# A helical minibinder against Legionella octanoyltransferase

This site on the octanoyltransferase of Legionella pneumophila mixes exposed acidic side chains with small nonpolar patches, spread over a helix, a loop and neighboring strands. A binder has to cover the nonpolar surface while compensating any polar groups it takes out of water. All structures and binding effects described here, however reasonable they look, are computed rather than measured.

Target sequence: MIIHNLGIKDYTEIWEQMKEFTAVRDSNSYDELWLLEHYPVYTQGQAGKPEHVLNPNSIKIVQSDRGGQVTYHGPGQLVAYVLMDIRRRNLGIRTLVAKLEEILISVLEHYRIPANIRSGAPGVYVGEKKIASIGLRVKNGCTYHGIALNVNMDLSPFLGINPCGFAKMEMTQMSHFHPNIQLEEVSQHFVQYFLTQFK

Starting binder: MTREEAERLLAILRALLERLRDNPELFERLAEIFQREFRKVFKVFEDDPEAMAEFKRAYRAFRRLLEARMLERQRRRRRRR

A model of the two together, with the target as the first chain:
């Protein structure tokens, strides 16, 4: 497993790089984990509906090929893209999602944040509020896209979308519980728990 | 870029990569440039299966060298902990 720390990046540029890597990788390629942040962007997944974009303001909207509905990325959100050959690992997509949820819960428990999952709704929650989103794409037995964990970001752009199709999925973040939290430290803990699950 | 330009660039990248096989420190300094130039070729070749077959061979050779260097860096960081 190769770890890339990419800093802050344009969504479309990184999405193109994920597609390129996935198109040309073979059975001898190492799996990769990309840690980064994005400049502000709304992304529509394959299940996305136009009516779920309420007020994008001046933030661009990108139609993406990941699973799920609409979401938001911006500075202070930890993004981890999982570029993994799950067929080679004899790993189902649902099992991968469950393991990513476990990793996210382990990170949050390190910071004493009580987290839970919901049946039928990928992602991690604190009470009724969502703190992390999960959306993957599988192509030829290989994954791309991944997770987004709200660390210390501007949450207000989430008010411009309706990601569940119902009124007001509320979002939260780690800095609500730990005002001085550092994204780099959270990223390091995420990588540690991830490598415990995947080598 | 034209198809012919991409073919020439790919040939250049293959030749340079072969010369760098025994110079991993120089390869590391140039790796981002290689990645950027391969991306230019990918964009020209991506819808042509025969061109993509040649691209994949060259790109995978580059990726194997890059993977070896990245794994060595990760092992050094773990030993320092």
């Amino acid at each position: 497993m190769i770890i890339h720390n990419l800093g802050i990046k344009d969504y479309t540029e990184i999405w193109e790089q994920m597609k390129e890597f996935t198109a040309v990788r073979d059975s001898n390629s190492y799996d990769e984990l990309w840690l980064l942040e994005h400049y502000p962007v709304y992304t529509q997944g394959q299940a996305g509906k136009p009516e779920h974009v309420l007020n994008p303001n001046s933030i661009k909207i990108v139609q993406s090929d990941r699973g799920g509905q609409v979401t938001y990325h911006g500075p202070g959100q930890l993004v981890a893209y999982v570029l993994m050959d799950i067929r080679r690992r004899n790993l189902g997509i649902r099992t991968l999602v469950a393991k990513l949820e476990e990793i996210l819960i382990s990170v949050l428990e390190h910071y004493r944040i009580p987290a839970n999952i919901r049946s039928g709704a990928p992602g991690v929650y604190v009470g009724e509020k969502k703190i992390a989103s999960i959306g993957l794409r599988v192509k030829n037995g290989c994954t791309y896209h991944g997770i987004a964990l709200n660390v210390n970001m501007d949450l207000s752009p989430f008010l411009g979308i309706n990601p569940c199709g119902f009124a007001k999925m509320e979002m939260t973040q780690m800095s609500h519980f730990h005002p001085n939290i550092q994204l780099e430290e959270v990223s390091q803990h995420f990588v540690q728990y991830f490598l415990t699950q995947f080598k | 870029m034209t198809r012919e330009e991409a073919e020439r660039l790919l040939a250049i990248l293959r030749a340079l990569l072969e010369r760098l096989r025994d110079n991993p420190e120089l390869f590391e300094r140039l790796a981002e440039i290689f990645q950027r130039e391969f991306r230019k070729v990918f964009k020209v070749f991506e819808d042509d299966p025969e061109a993509m077959a040649e691209f994949k061979r060259a790109y995978r050779a580059f990726r194997r060298l890059l993977e070896a260097r990245m794994l060595e860096r990760q092992r050094r960081r773990r030993r320092r902990r």

Helix 2 of the starting binder sets R39, F42 and K43 against the target helix running from E16 to V24. On helix 3, binder F55, K56, Y59 and R60 surround target V24, and binder R63 meets target F21 and E32. Farther along, binder E67, M70, L71 and Q74 cover the target's N-terminal strand and Y30. Each candidate adds mutations to the running best, initially this design.

## Helix 3 and the surface around target V24

When Y59→V + R60→D is introduced, the predicted complex is far weaker. Binder Y59 originally rests on target V24, while R60 hydrogen-bonds to that valine's backbone and pairs with target D26. The candidate cannot be placed reliably, plausibly because it loses aromatic cover and brings an acid toward D26.

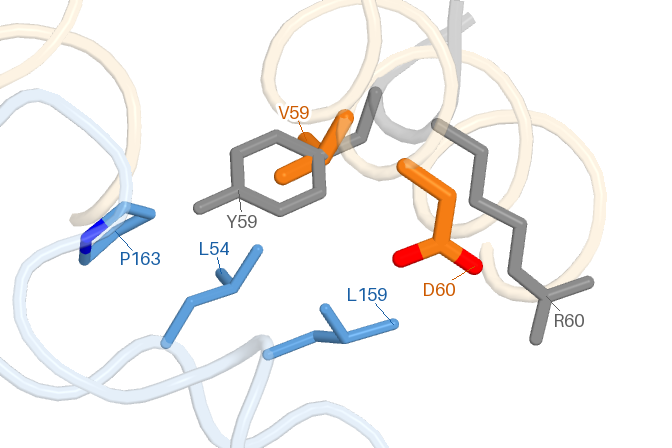
Y59→V + R60→D near target L54, L159 and P163, with the old binder laid onto the new pose (old side chains gray, new ones orange, target residues blue). Only one of the repeated predictions is pictured each time, with dashes for its possible hydrogen bonds; the description keeps to bonds found in a majority of the models.

Variant F55→Y + K56→A shows a loss in computed affinity. Both binder positions still touch target V24, and the tyrosine adds packing and a hydrogen bond with target E20. Binder R39 shifts its packing from target Q17 to E16. These contacts do not readily explain the loss.

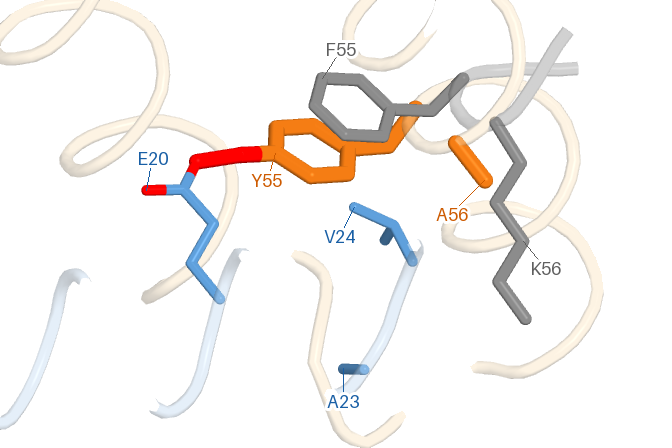
F55→Y + K56→A beside target E20, A23 and V24.

Following K56→M + Q74→S, the target is expected to be bound slightly less well than by the running best. The binder sits differently, with position 56 moving from target V24 to I8. The short serine keeps none of the glutamine's hydrogen bonds to the backbone of target M1 and I3.

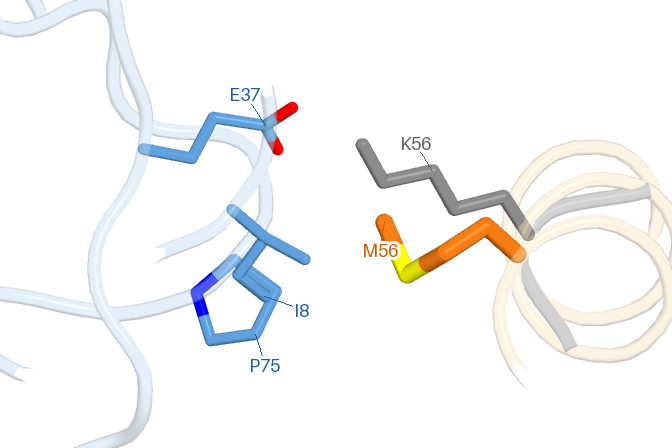
K56→M near target I8, E37 and P75, with the old binder overlaid on the new pose.

Should R63→Q + Q74→V be made, modelled recognition deteriorates sharply. Binder R63 normally lies against target F21 and forms a salt bridge with target E32, while binder Q74 holds the N-terminal backbone. No dependable pose remains, perhaps because glutamine lacks the charge and valine's side chain cannot hydrogen-bond.

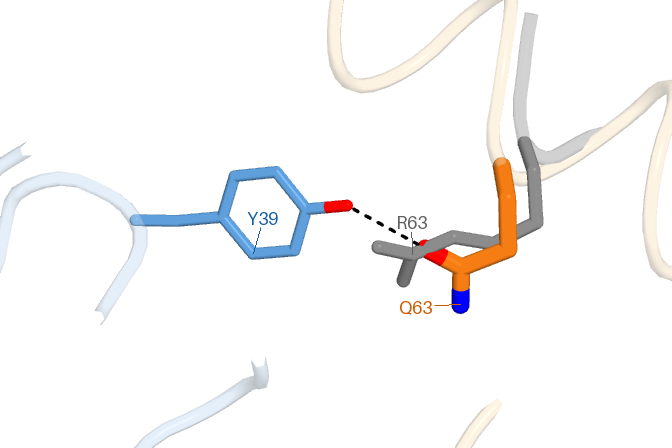
R63→Q near target Y39, with the old binder overlaid on the new pose.

With A61→R + E67→Q, the predicted complex is weaker. Binder position 61 has no lasting contact in either form. Q67 still packs against target I2 and Y30 and replaces an acid near target E32 with a hydrogen bond, but loses the bond to Y30's backbone. That trade may be unfavorable, or the arginine may act indirectly.

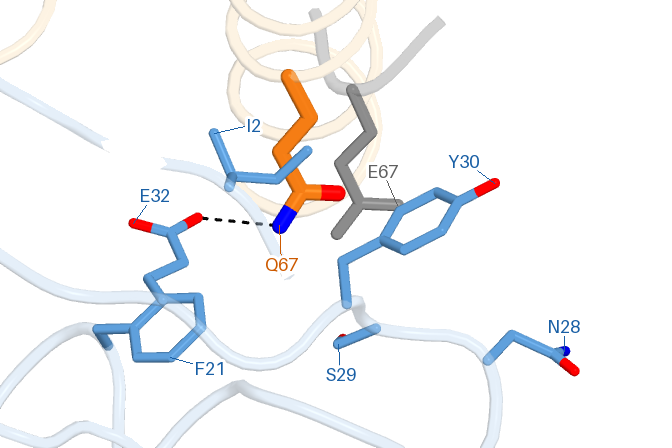
E67→Q among target I2, F21, Y30 and E32.

## Both helices, from the target's acidic face to its N-terminal strand

Variant R39→K + K56→H shows a large loss in predicted affinity. In the running best, binder R39 lies along target Q17 and pairs with E20, and binder K56 touches target V24. Although lysine preserves the charge at 39, the candidate finds no clear placement, and neither mutation can be singled out.

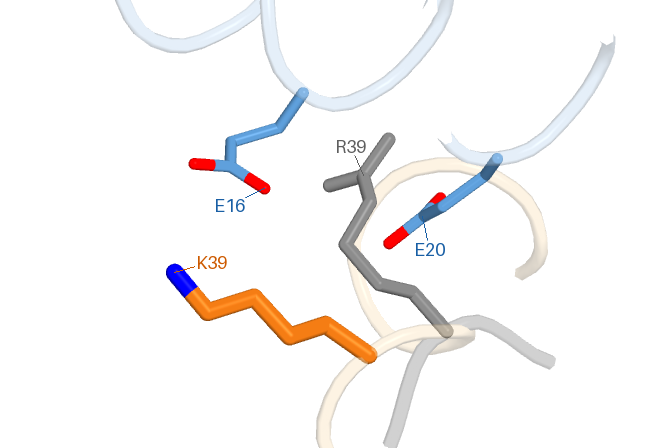
R39→K near target E16 and E20, with the old binder overlaid on the new pose.

Following R60→I + R78→Y, predicted binding is about equal to that of the running best, which is retained. Isoleucine keeps contact with target D26 but gives up the salt bridge and the bond to V24's backbone. Binder position 78 loses a glancing contact with target L195. The polar contacts of R60 thus seem dispensable, perhaps offset by a new hydrogen bond from binder K56 to the backbone of target A23.

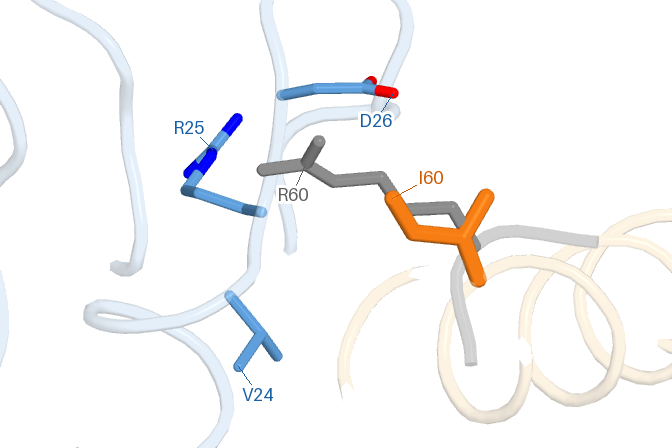
R60→I beside target V24, R25 and D26.

Should R63→N + E67→W be made, recognition is predicted to deteriorate greatly. The pose becomes uncertain, and with it the old contacts to target F21, E32, I2 and Y30. Asparagine lacks arginine's reach and charge, and tryptophan may be too bulky here.

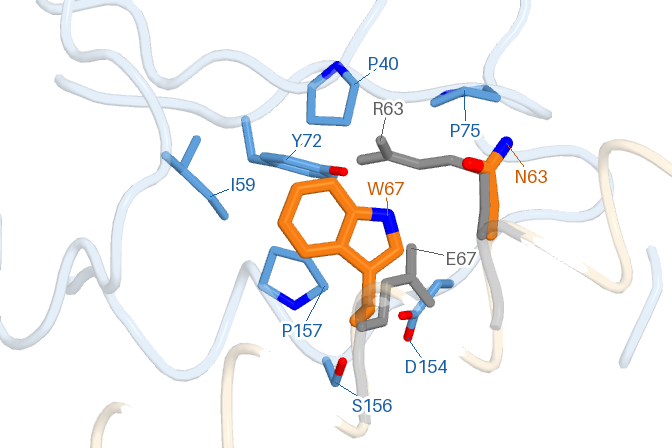
R63→N + E67→W near target P40, Y72 and D154, with the old binder overlaid on the new pose.

When F42→D + Y59→L is introduced, the modelled complex is much weaker and has no trustworthy arrangement. Binder F42 ordinarily covers target E20, A23 and V24, with binder Y59 also meeting V24. Removing both rings probably uncovers this patch, and aspartate may repel E20.

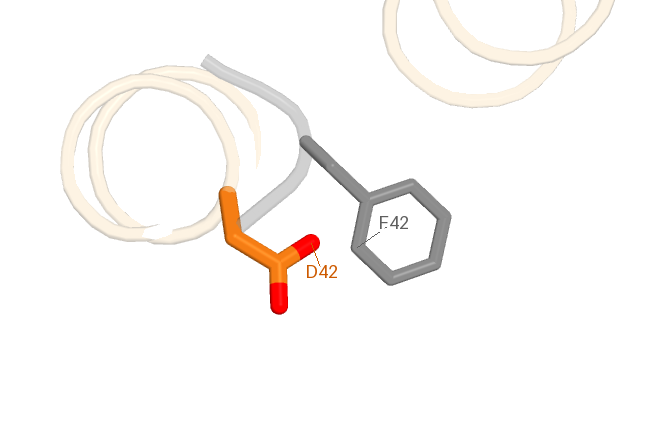
F42→D, with the old binder overlaid on the new pose and no target residue near enough to draw.

Variant R60→E + Q74→F brings a large drop in computed affinity, with no reliable pose. As with aspartate, an acid at binder position 60 may repel target D26, which would explain why neutral isoleucine fares better. Phenylalanine also cannot reproduce glutamine's hydrogen bonds to target M1 and I3.

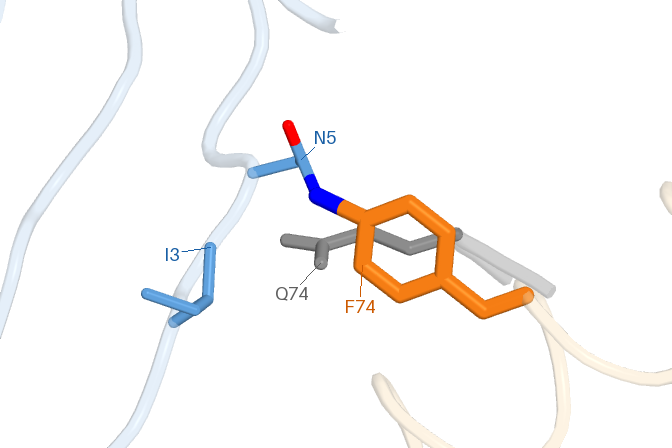
Q74→F near target I3 and N5, with the old binder overlaid on the new pose.

After K56→R + M70→E, the target is expected to be bound less well, and the binder's placement is doubtful. The mutation beside target V24 conserves charge, whereas binder M70 gives up a flexible nonpolar chain lying on target I2 and H4. The cost of burying a carboxylate there is one possible cause.

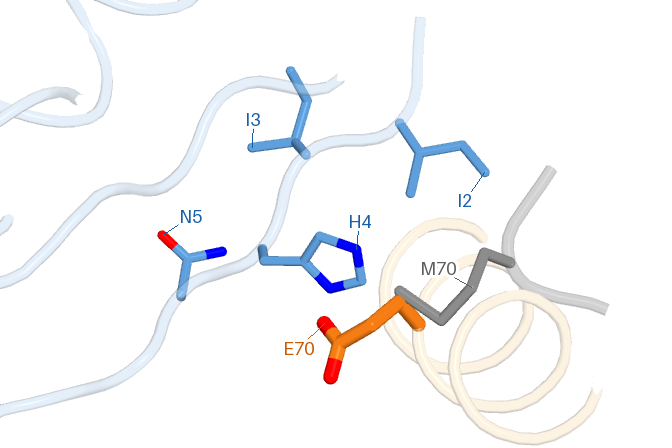
M70→E beside target I2, I3, H4 and N5.

If M52→D + R63→L is made, predicted recognition slips slightly. Binder position 52 loses its faint contact with target V24. L63 only grazes target F21 and V24 and cannot pair with target E32, while binder F55 and K56 leave V24. Leucine may preserve some of arginine's nonpolar role, which would fit the steeper losses in candidates carrying glutamine or asparagine.

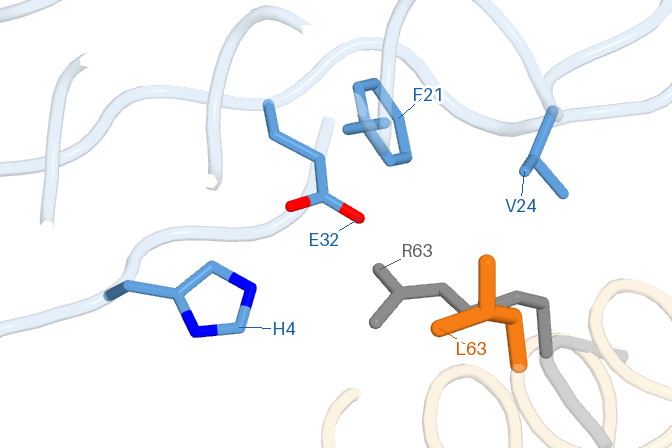
R63→L among target H4, F21, V24 and E32.

When Q74→T + R78→L is introduced, the computed complex is weaker and its geometry uncertain. Binder R78 only brushes target L195, whereas Q74 bonds to the target's N-terminal backbone. Threonine may be too short to do the same. The starting design remains the running best.

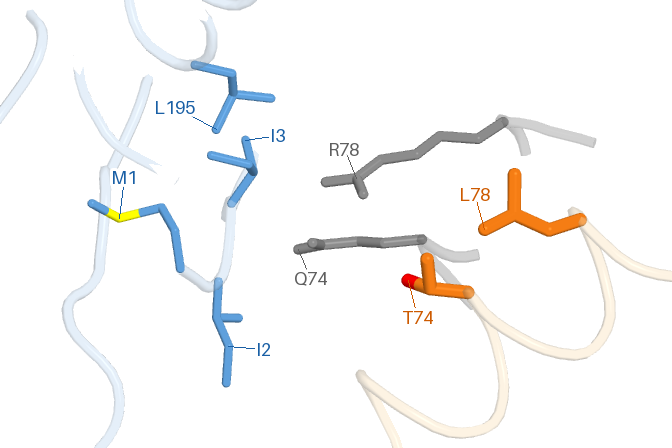
Q74→T + R78→L beside target M1, I2, I3 and L195.

## Helix 2 and its neighbors around target E20

Variant N23→D + R39→L shows a large gain in predicted affinity and becomes the running best. Binder loop position 23 has no stable target contact before or after. L39 gives up the salt bridge but packs along target E16, Q17 and E20, and its backbone hydrogen-bonds to E20. New salt bridges join binder E32 to target K9 and binder R36 to target E13. Leucine plausibly suits the carbon stems of the polar residues beneath it, though its effect is not isolated.

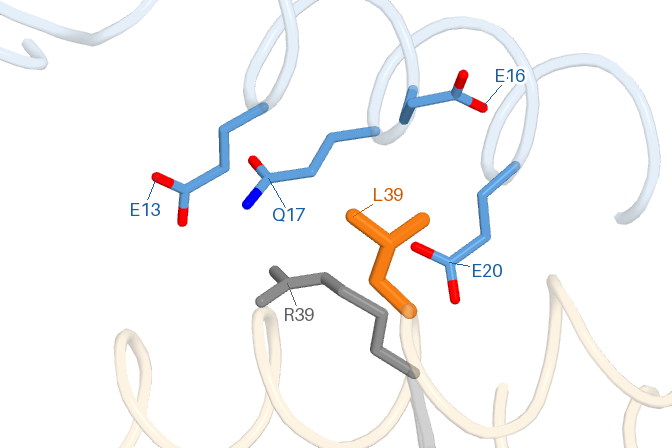
R39→L against target E13, E16, Q17 and E20.

Following K56→A + R57→A, the target is predicted to be bound better, and both mutations carry forward. A56 merely skims target V24, where lysine packs, and binder position 57 stays out of the interface. Binder Q35 gains packing against target Q17 and a hydrogen bond to E20, so trimming these long side chains may help indirectly.

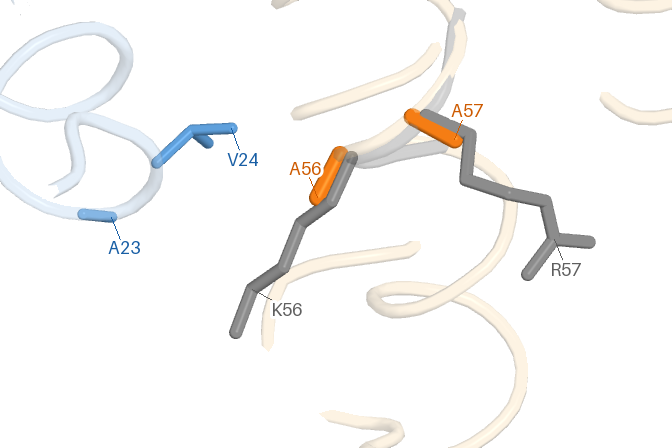
K56→A + R57→A near target A23 and V24.

Should F42→Y + F55→Y be made, modelled recognition continues essentially unaltered, and the pair is not kept. Binder Y42 retains target E20 and A23 but leaves K19, which F42 touches in the running best. Y55 stays on target V24 and exchanges packing against E20 for a hydrogen bond. Loss of the salt bridge between binder E32 and target K9 may cancel any benefit.

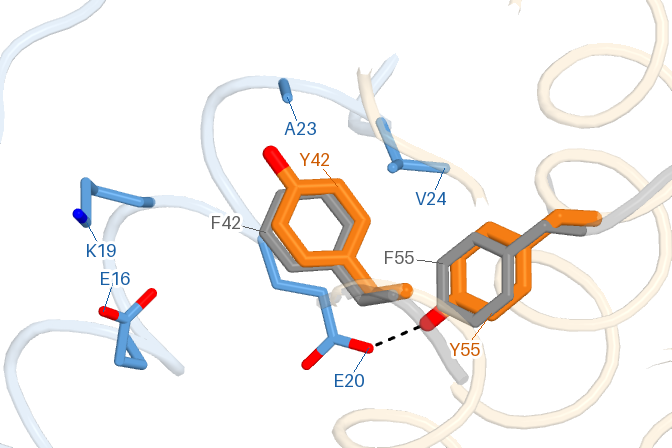
F42→Y + F55→Y beside target K19, E20, A23 and V24.

With F42→R + K43→R, the predicted complex is weaker. The arginines form salt bridges with target E20 and E16, respectively, but the ring's packing disappears. Binder Q35 loses its bond to E20, and binder L39 and F55 lose packing against target E20 and V24. Exposed charge pairs appear to be a poor substitute for that close fit.

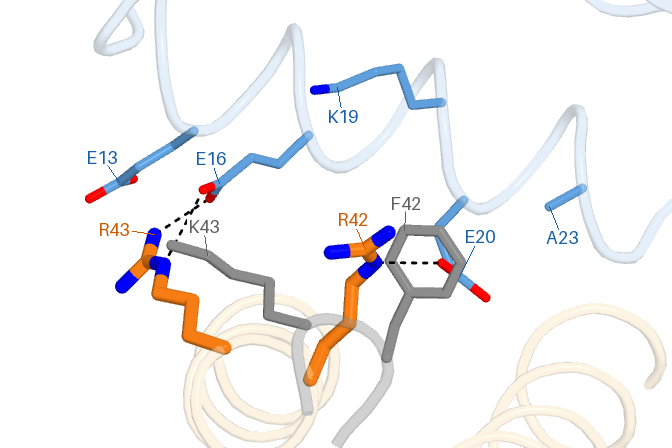
F42→R + K43→R facing target E16, K19, E20 and A23.

Variant R36→Y + E67→L shows a large loss in computed affinity and cannot be positioned with confidence. Tyrosine lacks the charge with which binder R36 pairs to target E13, and leucine cannot replace the hydrogen bond from binder E67 to the backbone of target Y30. Either loss could contribute.

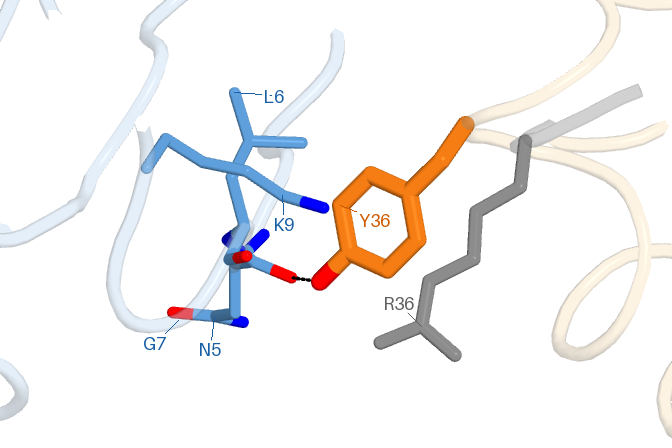
R36→Y near target N5, L6, G7 and K9, with the old binder overlaid on the new pose.

Following F42→Y + R78→A, the target is expected to be bound slightly better, and the pair is kept. Binder Y42 again covers target E20 and A23 while releasing K19. Position 78 has no persistent contact in either form, and binder Q74 regains packing against target I3. The contacts do not reveal which mutation provides this small gain.

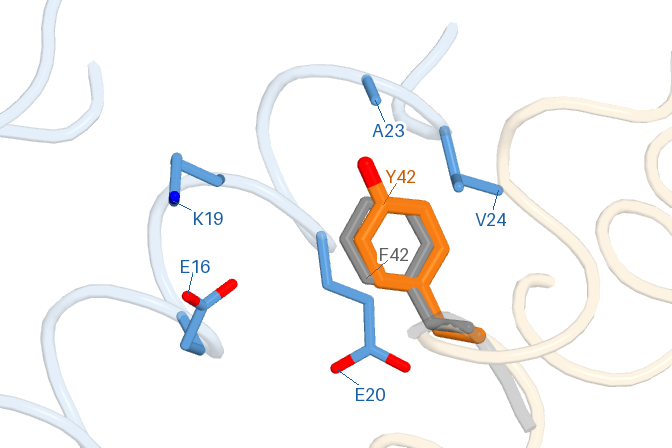
F42→Y beside target E16, K19, E20, A23 and V24.

## The whole interface

The best design overall carries N23→D + R39→L + F42→Y + K56→A + R57→A + R78→A. It is predicted to bind far better than the start, through a confidently modelled interface.

Final binder: MTREEAERLLAILRALLERLRDDPELFERLAEIFQREFLKVYKVFEDDPEAMAEFAAAYRAFRRLLEARMLERQRRRARRR

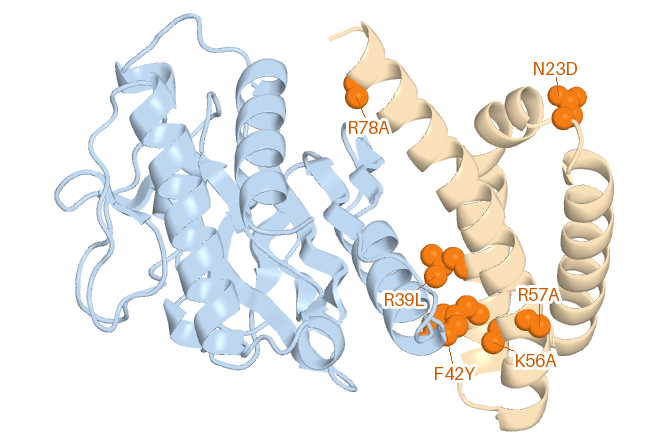
The final complex, with the target pale blue, the binder pale orange and side chains that differ from the start as orange spheres.

Because mutations come in pairs, preferences at single positions are inferences. On binder helix 2, the predictions favor leucine at 39 and an aromatic ring at 42, lying over the target helix around E20. Polar partners sit alongside, with binder Q35 bonding to target E20 and binder E32 pairing with target K9. Binder R36 is worth keeping, although its salt bridge to target E13 is absent from the final model.

On helix 3, the predictions favor aromatic residues at 55 and 59 around target V24, arginine or isoleucine at 60 beside target D26, and arginine at 63 spanning target F21 and E32. Nonpolar binder L66, M70 and L71 cover the patch formed by target I2, H4 and Y30, while binder E67 and Q74 supply hydrogen bonds to the target backbone. Alanine suffices at binder positions 56, 57 and 78 in the final design.

The predictions argue against acids at binder positions 42, 60 and 70, smaller side chains at 59, and replacing R63, E67 or Q74. Despite the site's acidity, they favor close packing on the target helix over extra arginines at binder positions 42 and 43.